# Designing a minibinder for GNAT10

A tryptophan in a loop is the landmark of this site on GNAT10, the chloroplastic GCN5-related N-acetyltransferase 10 of Arabidopsis thaliana. The site also includes a phenylalanine-rich stretch and several charged side chains.

Target sequence: CASTESLTSLTQNNAAEIELKYLVSQHGWDVRRLNRDDEDEIRRVSLVQAEAFHIPLALFDDFFFMFFQAEVLSALLYKLKNSPPDRYACLVAEQTSETETLSSSSVVGVVDVTAQTESSVLRYFPGVEEYLYVSGLAVSKSQRRKKMASTLLKACDVLCYLWGFKLLALRAYEDDAAARNLYSNAGYSVVETDPLWTSTWIGRKRRVLMSKRFS

Starting minibinder, 86 residues: DPEARELAWEALELMSEGEFLEALEILDEAIKINPENAKAYLRKGLVLALMGRHDEAVRAFERAVEVAPTDPLAKLALEIAKEALE

Computed backbone of the complex, before any changes:
């Protein structure tokens, strides 16, 4: 009888199936990990990422946007290929569907979560050796909803717990009140503003380091 | 050159996350280490163009063409950047 091996296999399949399913489902939004075996989904994610940081230009905009999206795709592929699965995740948001269709066209928001050990963060948290860094929060302009972004951030909390981290960190531009309010409402607190009048800060916007600590 | 390769990745990651000013700093460092790095000049030109800094983008794309004269992407990017400057 191989029932023990069968039960172990079923348990492992259920755990993998749960991990591939939604981390958070709330307010009409489902958030899960990007399916790294789905090339169409990877390309759509790169489009969502590129659109979030691109201000359309009147003439020849299509060329520079396509060039930029290709670079964004390259970065995503590099991270997926070269990061252990418990130290990097691209989280994707899609609208909850009553029909549960498998259309990959439904991804409309993304965020990256990466394990880091940068001293620029750790110096404020004695005893912490590593943290999860939240970056690249991008929501489609056609689906620009605070609830989608907050659901993505809640999924970061879940992943932080699942991976055993005690600290989430991110940076927001000081003059981006909407982003700062979003993160504050998600439980992040200001740790440090970039040095106020450093002589080396020329042409740069000041950023605010924000963090969320668990237990 | 491993150092140049690591800088190229850091710049690409920053670009993909919309951190354009930081990406430019890393790209300039990569160029200082290897002034024949056509990809670094191309990425610098792209970031500058996305920021609307078209005169600087043209100069970066000119360097890319100079370093890699047979690269059709560098030539096309330069042509388009020059028209955007007009």
């Amino acid at each position: 009888c191989a029932s023990t091996e069968s039960l172990t296999s079923l348990t492992q399949n259920n755990a993998a199936e749960i991990e591939l399913k939604y981390l958070v489902s709330q307010h009409g939004w489902d958030v899960r990990r990007l399916n790294r075996d789905d090339e169409d989904e990877i390309r759509r994610v790169s489009l969502v990422q590129a659109e979030a940081f691109h201000i359309p230009l009147a003439l020849f905009d299509d060329f520079f946007f396509m060039f930029f999206q290709a670079e964004v795709l390259s970065a995503l592929l590099y991270k997926l290929k070269n990061s252990p699965p418990d130290r990097y995740a691209c989280l994707v948001a899609e609208q909850t569907s009553e029909t549960e269709t498998l259309s990959s066209s439904s991804v409309v928001g993304v965020v990256d979560v990466t394990a880091q050990t940068e001293s620029s963060v750790l110096r404020y948290f004695p005893g912490v050796e590593e943290y999860l860094y939240v970056s690249g929060l991008a929501v489609s302009k056609s689906q620009r909803r605070k609830k989608m972004a907050s659901t993505l951030l809640k999924a970061c909390d879940v992943l932080c717990y699942l991976w055993g981290f005690k600290l989430l960190a991110l940076r927001a531009y000081e003059d981006d009140a909407a982003a700062r309010n979003l993160y504050s409402n998600a439980g992040y607190s200001v740790v440090e503003t970039d040095p106020l009048w450093t002589s080396t800060w020329i042409g740069r916007k000041r950023r605010v380091l924000m963090s969320k600590r668990f237990s | 050159d491993p150092e140049a390769r690591e800088l190229a990745w850091e710049a690409l990651e920053l670009m993909s996350e919309g951190e354009f000013l930081e990406a430019l700093e890393i790209l300039d460092e990569a160029i200082k280490i290897n002034p024949e790095n056509a990809k670094a000049y191309l990425r610098k030109g792209l970031v500058l163009a996305l920021m609307g800094r078209h005169d600087e983008a043209v100069r970066a794309f000119e360097r890319a063409v100079e370093v890699a004269p047979t690269d059709p992407l560098a030539k096309l990017a330069l042509e388009i950047a020059k028209e955007a400057l007009e």

Every complex described here is a model, and every binding outcome is predicted from it rather than measured. Changes are always in the binder, and each design is built from and compared with the reference, the best design so far.

## L21E/I80F

Problem: What happens when helix 2 gains an acid and helix 5 an aromatic ring?

Solution: With L21E/I80F, computed binding holds steady, and the starting design remains the reference. E21 rests against target R204, as the leucine does. F80 meets the same target residues as the isoleucine, F60, F63 and F64, so the larger side chain appears to find nothing new.

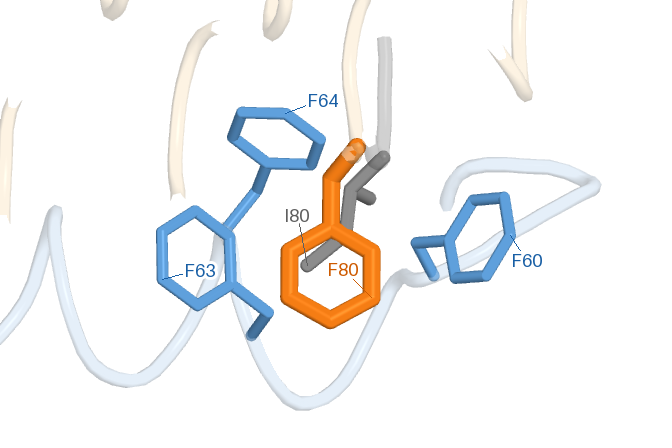
I80F beside target F60, F63 and F64, with the old side chain gray, the new one orange and target residues blue. In every panel, a dashed line is a polar contact in that particular model; the description keeps to bonds found in a majority of the models.

## L21E/L46I

Problem: What if the same glutamate comes with a swap of leucine for its isomer in helix 3?

Solution: L21E/L46I sends computed binding far down and is discarded. Position 21 still touches target R204, and position 46 still touches target F64, F67 and F68, so the contacts do not explain the drop. Since the previous design tolerates L21E, suspicion falls on L46I. Isoleucine branches closer to the backbone and may fit the helix or these rings less well.

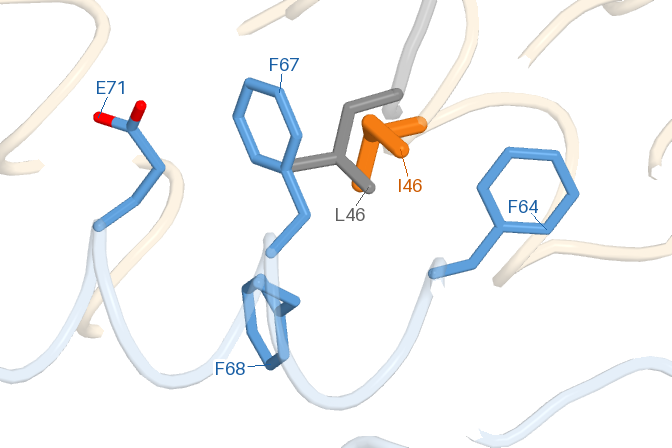
L46I with target F64, F67, F68 and E71.

## F20Y/L21E

Problem: How does a hydroxyl on the ring at position 20 fare alongside that glutamate?

Solution: F20Y/L21E leaves computed binding about the same, and the reference stands. Position 20, in helix 2, trades its contact with target F68 for one with target I55 and a hydrogen bond to the backbone of target F53. The gain and loss may cancel. E21 stays against target R204.

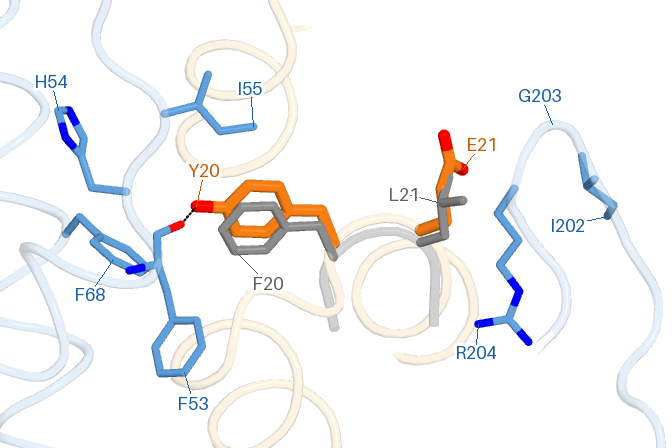
F20Y/L21E with target F53, I55, F68 and R204.

## L14Y/L21E

Problem: What does a tyrosine in helix 1 do when paired with the glutamate?

Solution: Computed binding hardly moves with L14Y/L21E, and neither change is kept. Position 14 has no lasting contact with the target as either leucine or tyrosine, which probably explains the indifference. Position 21 again keeps target R204 as its partner.

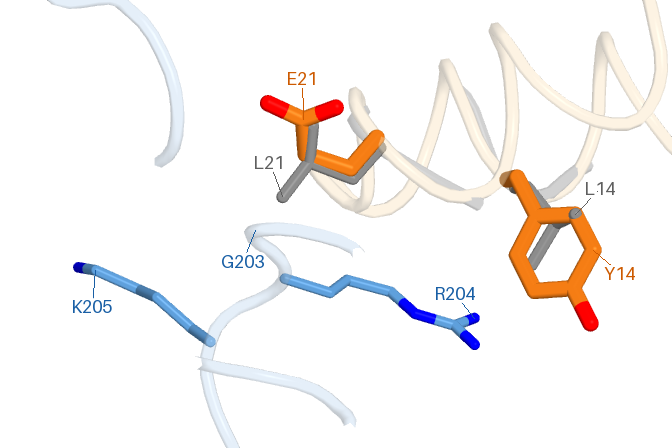
L14Y/L21E, shown with target G203, R204 and K205.

## E17M/L21E

Problem: Binder E17, in helix 1, lies near another acid, target D112. What follows if it becomes methionine while position 21 becomes glutamate?

Solution: Under E17M/L21E, computed binding goes down, so the reference stays. Methionine removes the like-charge pairing, but it also loses the hydrogen bond to target S135 and only grazes that serine and target F53. E21 slips from target R204 to a faint contact with target G203. The lost hydrogen bond is a plausible cause, though the two changes are not separated here.

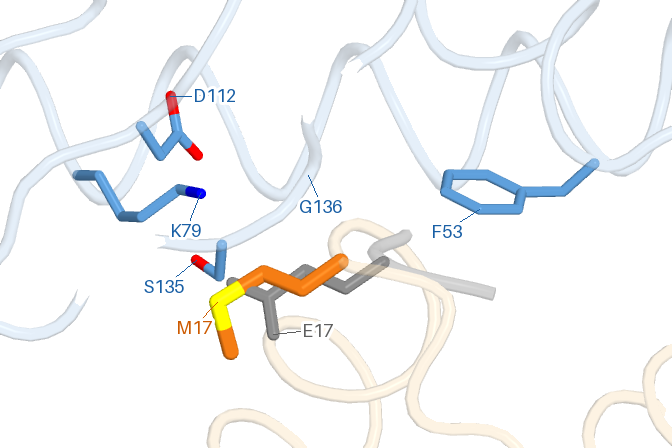
E17M among target F53, K79, D112, S135 and G136.

## M15L/D28E/A49M/L50M

Problem: What comes of a leucine in helix 1, a longer acid in helix 2 and two methionines in helix 3?

Solution: With M15L/D28E/A49M/L50M, computed binding goes up, and this design becomes the reference. Position 15 shifts from target E71 to target F68, a natural partner for leucine. M49 keeps the alanine's contact with target F64, while M50 adds target H54 to F64 and F68. E28 has no stable partner. Elsewhere, binder F20 picks up target I55. Flexible nonpolar side chains may fill the aromatic surface more fully, but no single change can claim the gain.

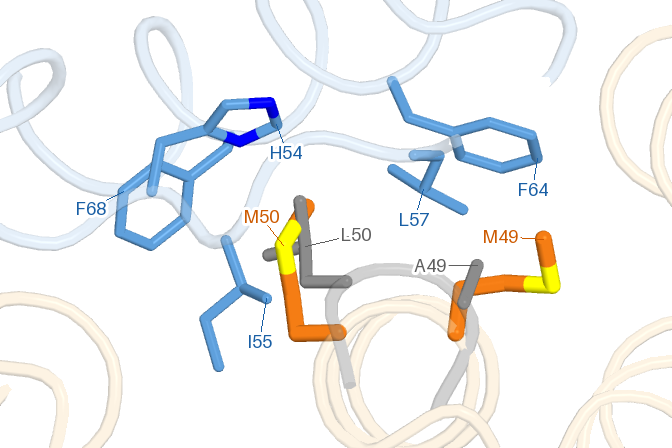
A49M and L50M with target H54, I55, L57, F64 and F68.

## E17N

Problem: How does a shorter, neutral, polar side chain do at position 17?

Solution: E17N brings computed binding down and is dropped. In the current reference, E17 forms a salt bridge with target K79. Asparagine keeps the hydrogen bond to target S135 and the contact with target G136, but gives up that bridge. Binder E19 also loses its hydrogen bond to target Y173. Together with the methionine result, this suggests that glutamate's charge and reach outweigh any repulsion from target D112.

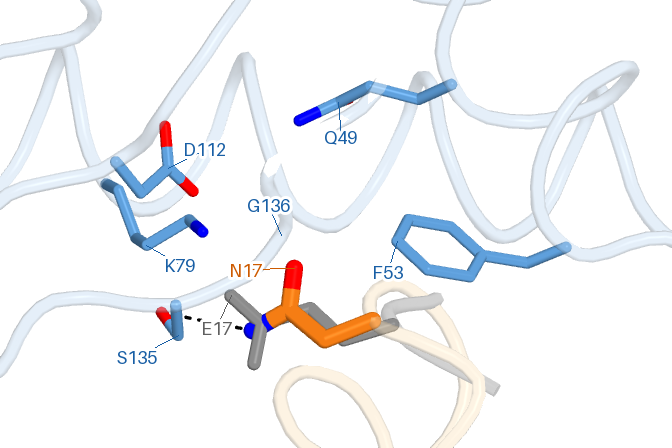
E17N with target K79, D112, S135 and G136.

## L21E

Problem: What does the glutamate at position 21 do by itself?

Solution: L21E alone leaves computed binding essentially level and is not adopted. The leucine's contact with target R204 disappears, and the glutamate finds no regular partner, while binder E13 gains a salt bridge with target K79. This supports the inference that L46I and E17M drive the earlier drops, although those designs use a different reference.

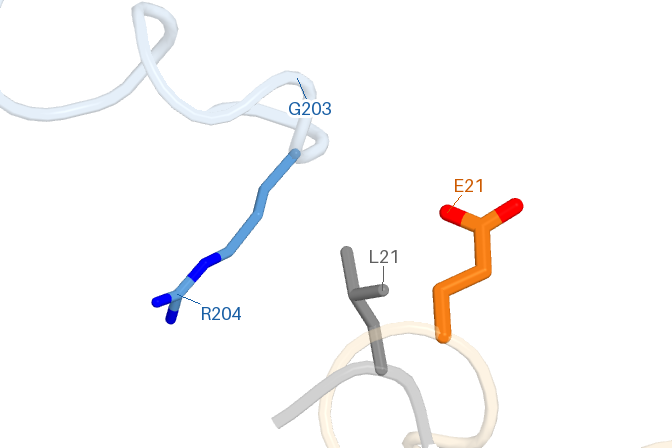
L21E near target G203 and R204.

## L21W/L85K

Problem: What about tryptophan at position 21, with lysine near the end of helix 5?

Solution: L21W/L85K nudges computed binding up slightly, and both changes enter the reference. Where leucine touches only target R204, W21 also reaches target Y173, G203 and the loop tryptophan, W201. Nearby, binder E22 gains a hydrogen bond to target Y173, and binder E28 meets target W201. Position 85 stays off the interface, so the broad indole ring is the likelier contributor, though it is not tested alone.

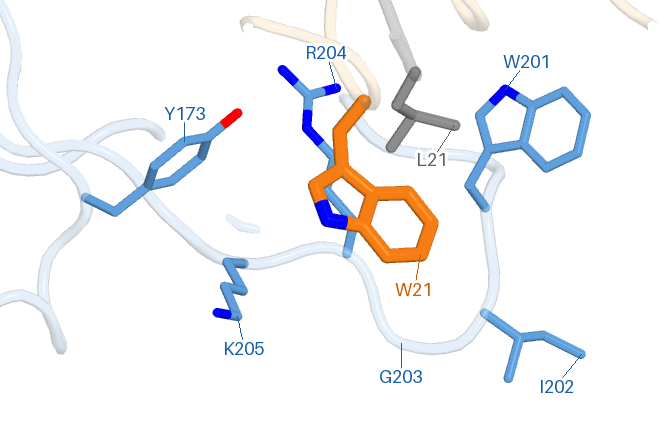
L21W with target Y173, W201, G203 and R204.

## E28D/K39Q/L76Y/A84L

Problem: How do two polar swaps combine with two larger side chains in helix 5?

Solution: For E28D/K39Q/L76Y/A84L, computed binding is about unchanged, so the reference holds. D28 adds a hydrogen bond to its contact with target W201, and L84 reaches target L59 as well as F60. Position 39 still just brushes target E71, and position 76 stays on target F63. The added contacts bring no evident net benefit.

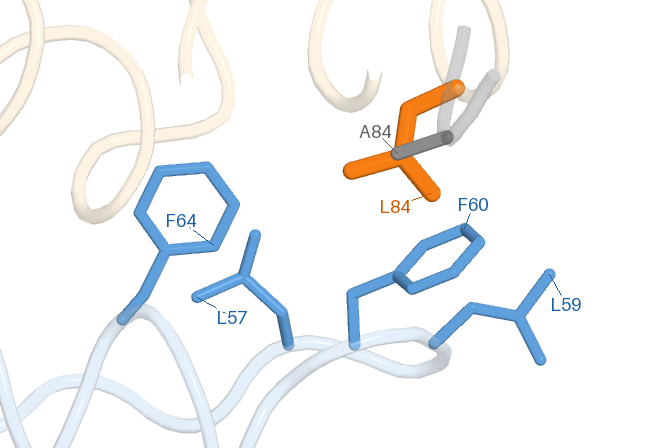
A84L with target L57, L59, F60 and F64.

## K44Y

Problem: What happens when a lysine in helix 3 becomes tyrosine?

Solution: K44Y produces no clear shift in computed binding and is set aside. The lysine has no settled target contact, whereas the tyrosine lies against target W201. However, binder E19 and E22 both lose hydrogen bonds to target Y173, which may offset the new aromatic contact.

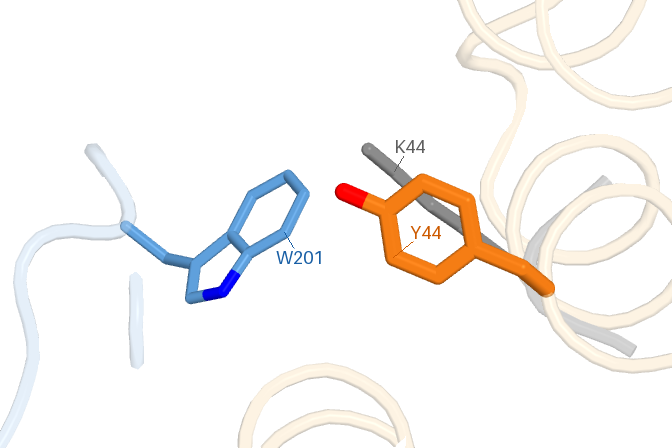
K44Y beside target W201.

## L76Y/A84L

Problem: How do the two helix 5 changes behave without the polar swaps?

Solution: With L76Y/A84L, computed binding stays roughly where it is, as does the reference. Y76 takes the leucine's place on target F63, and L84 again spans target L59 and F60, where alanine meets only F60. Extra bulk along this helix seems tolerated but unrewarded.

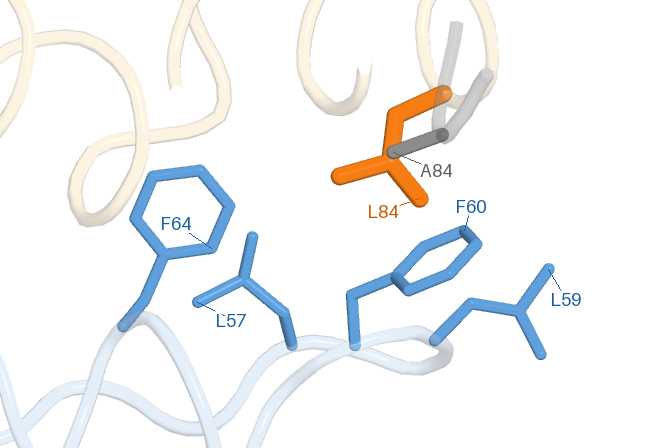
A84L alongside target L57, L59, F60 and F64.

## R5Q/K39Q/V47I/L76Y

Problem: What if that tyrosine comes with two basic residues turned to glutamine and an isoleucine in helix 3?

Solution: R5Q/K39Q/V47I/L76Y moves computed binding up a little and becomes the reference. The contacts offer no clear reason. Positions 5 and 47 have no regular target partner before or after, position 39 loses its faint touch on target E71, and position 76 remains on target F63. Overall charge or internal packing could matter, but the gain belongs to the set.

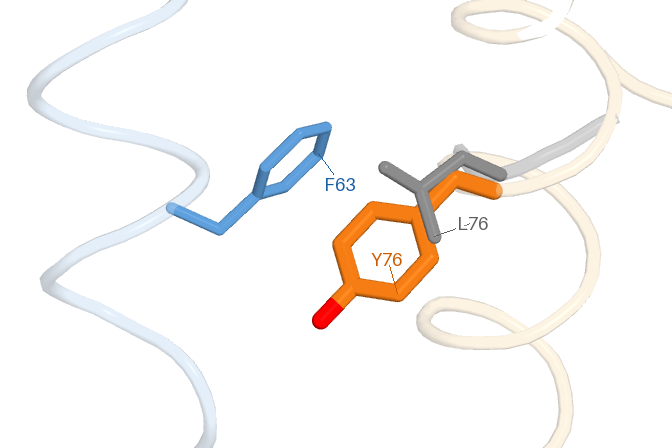
L76Y beside target F63.

## L24W

Problem: Binder L24, in helix 2, lies against target W201. What does a tryptophan do in its place?

Solution: Computed binding goes down with L24W, and the leucine is retained. W24 makes no lasting target contact. Binder W21 loses target Y173 and W201, though it gains a hydrogen bond to the backbone of target G203, and binder E25 loses its hydrogen bond to target S199. A second bulky ring probably crowds this corner and displaces its neighbours.

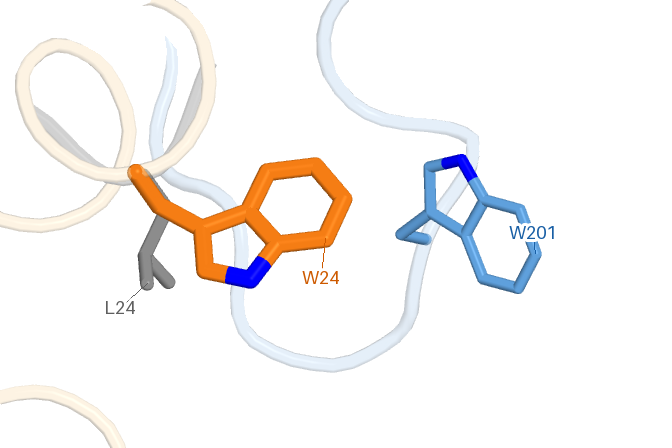
L24W with target W201.

## The resulting design

The best design is the one made with R5Q/K39Q/V47I/L76Y, which also inherits M15L/D28E/A49M/L50M and L21W/L85K. Its computed binding is far above that of the start, and its interface is predicted with confidence.

Final sequence: DPEAQELAWEALELLSEGEFWEALEILEEAIKINPENAQAYLRKGLILMMMGRHDEAVRAFERAVEVAPTDPLAKYALEIAKEAKE

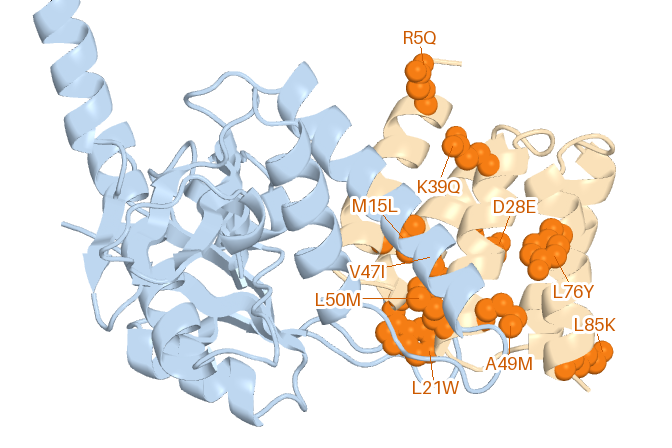
The final complex, with the target pale blue, the binder pale orange and side chains that differ from the start as orange spheres.

## What does GNAT10 want from a binder?

The predictions favor a broad, largely nonpolar face over target F60, F63, F64, F67 and F68. Binder L15, F20, L46, M49 and M50 supply it, together with F61, L73, Y76 and I80. At the target's W201 loop, they favor a large aromatic at binder position 21, supported by leucines at 24 and 48.

Charged binder residues complete the modelled interface. E17 pairs with target K79 and S135, and R43 with target E71. The acids E19, E22 and E25 engage the patch formed by target Y173, S199, R204 and R207.

The predictions argue against a neutral replacement for binder E17, tryptophan at 24 and, probably, isoleucine at 46. Designs with larger side chains at binder positions 44, 80 or 84 show no clear gain, even where they add contacts.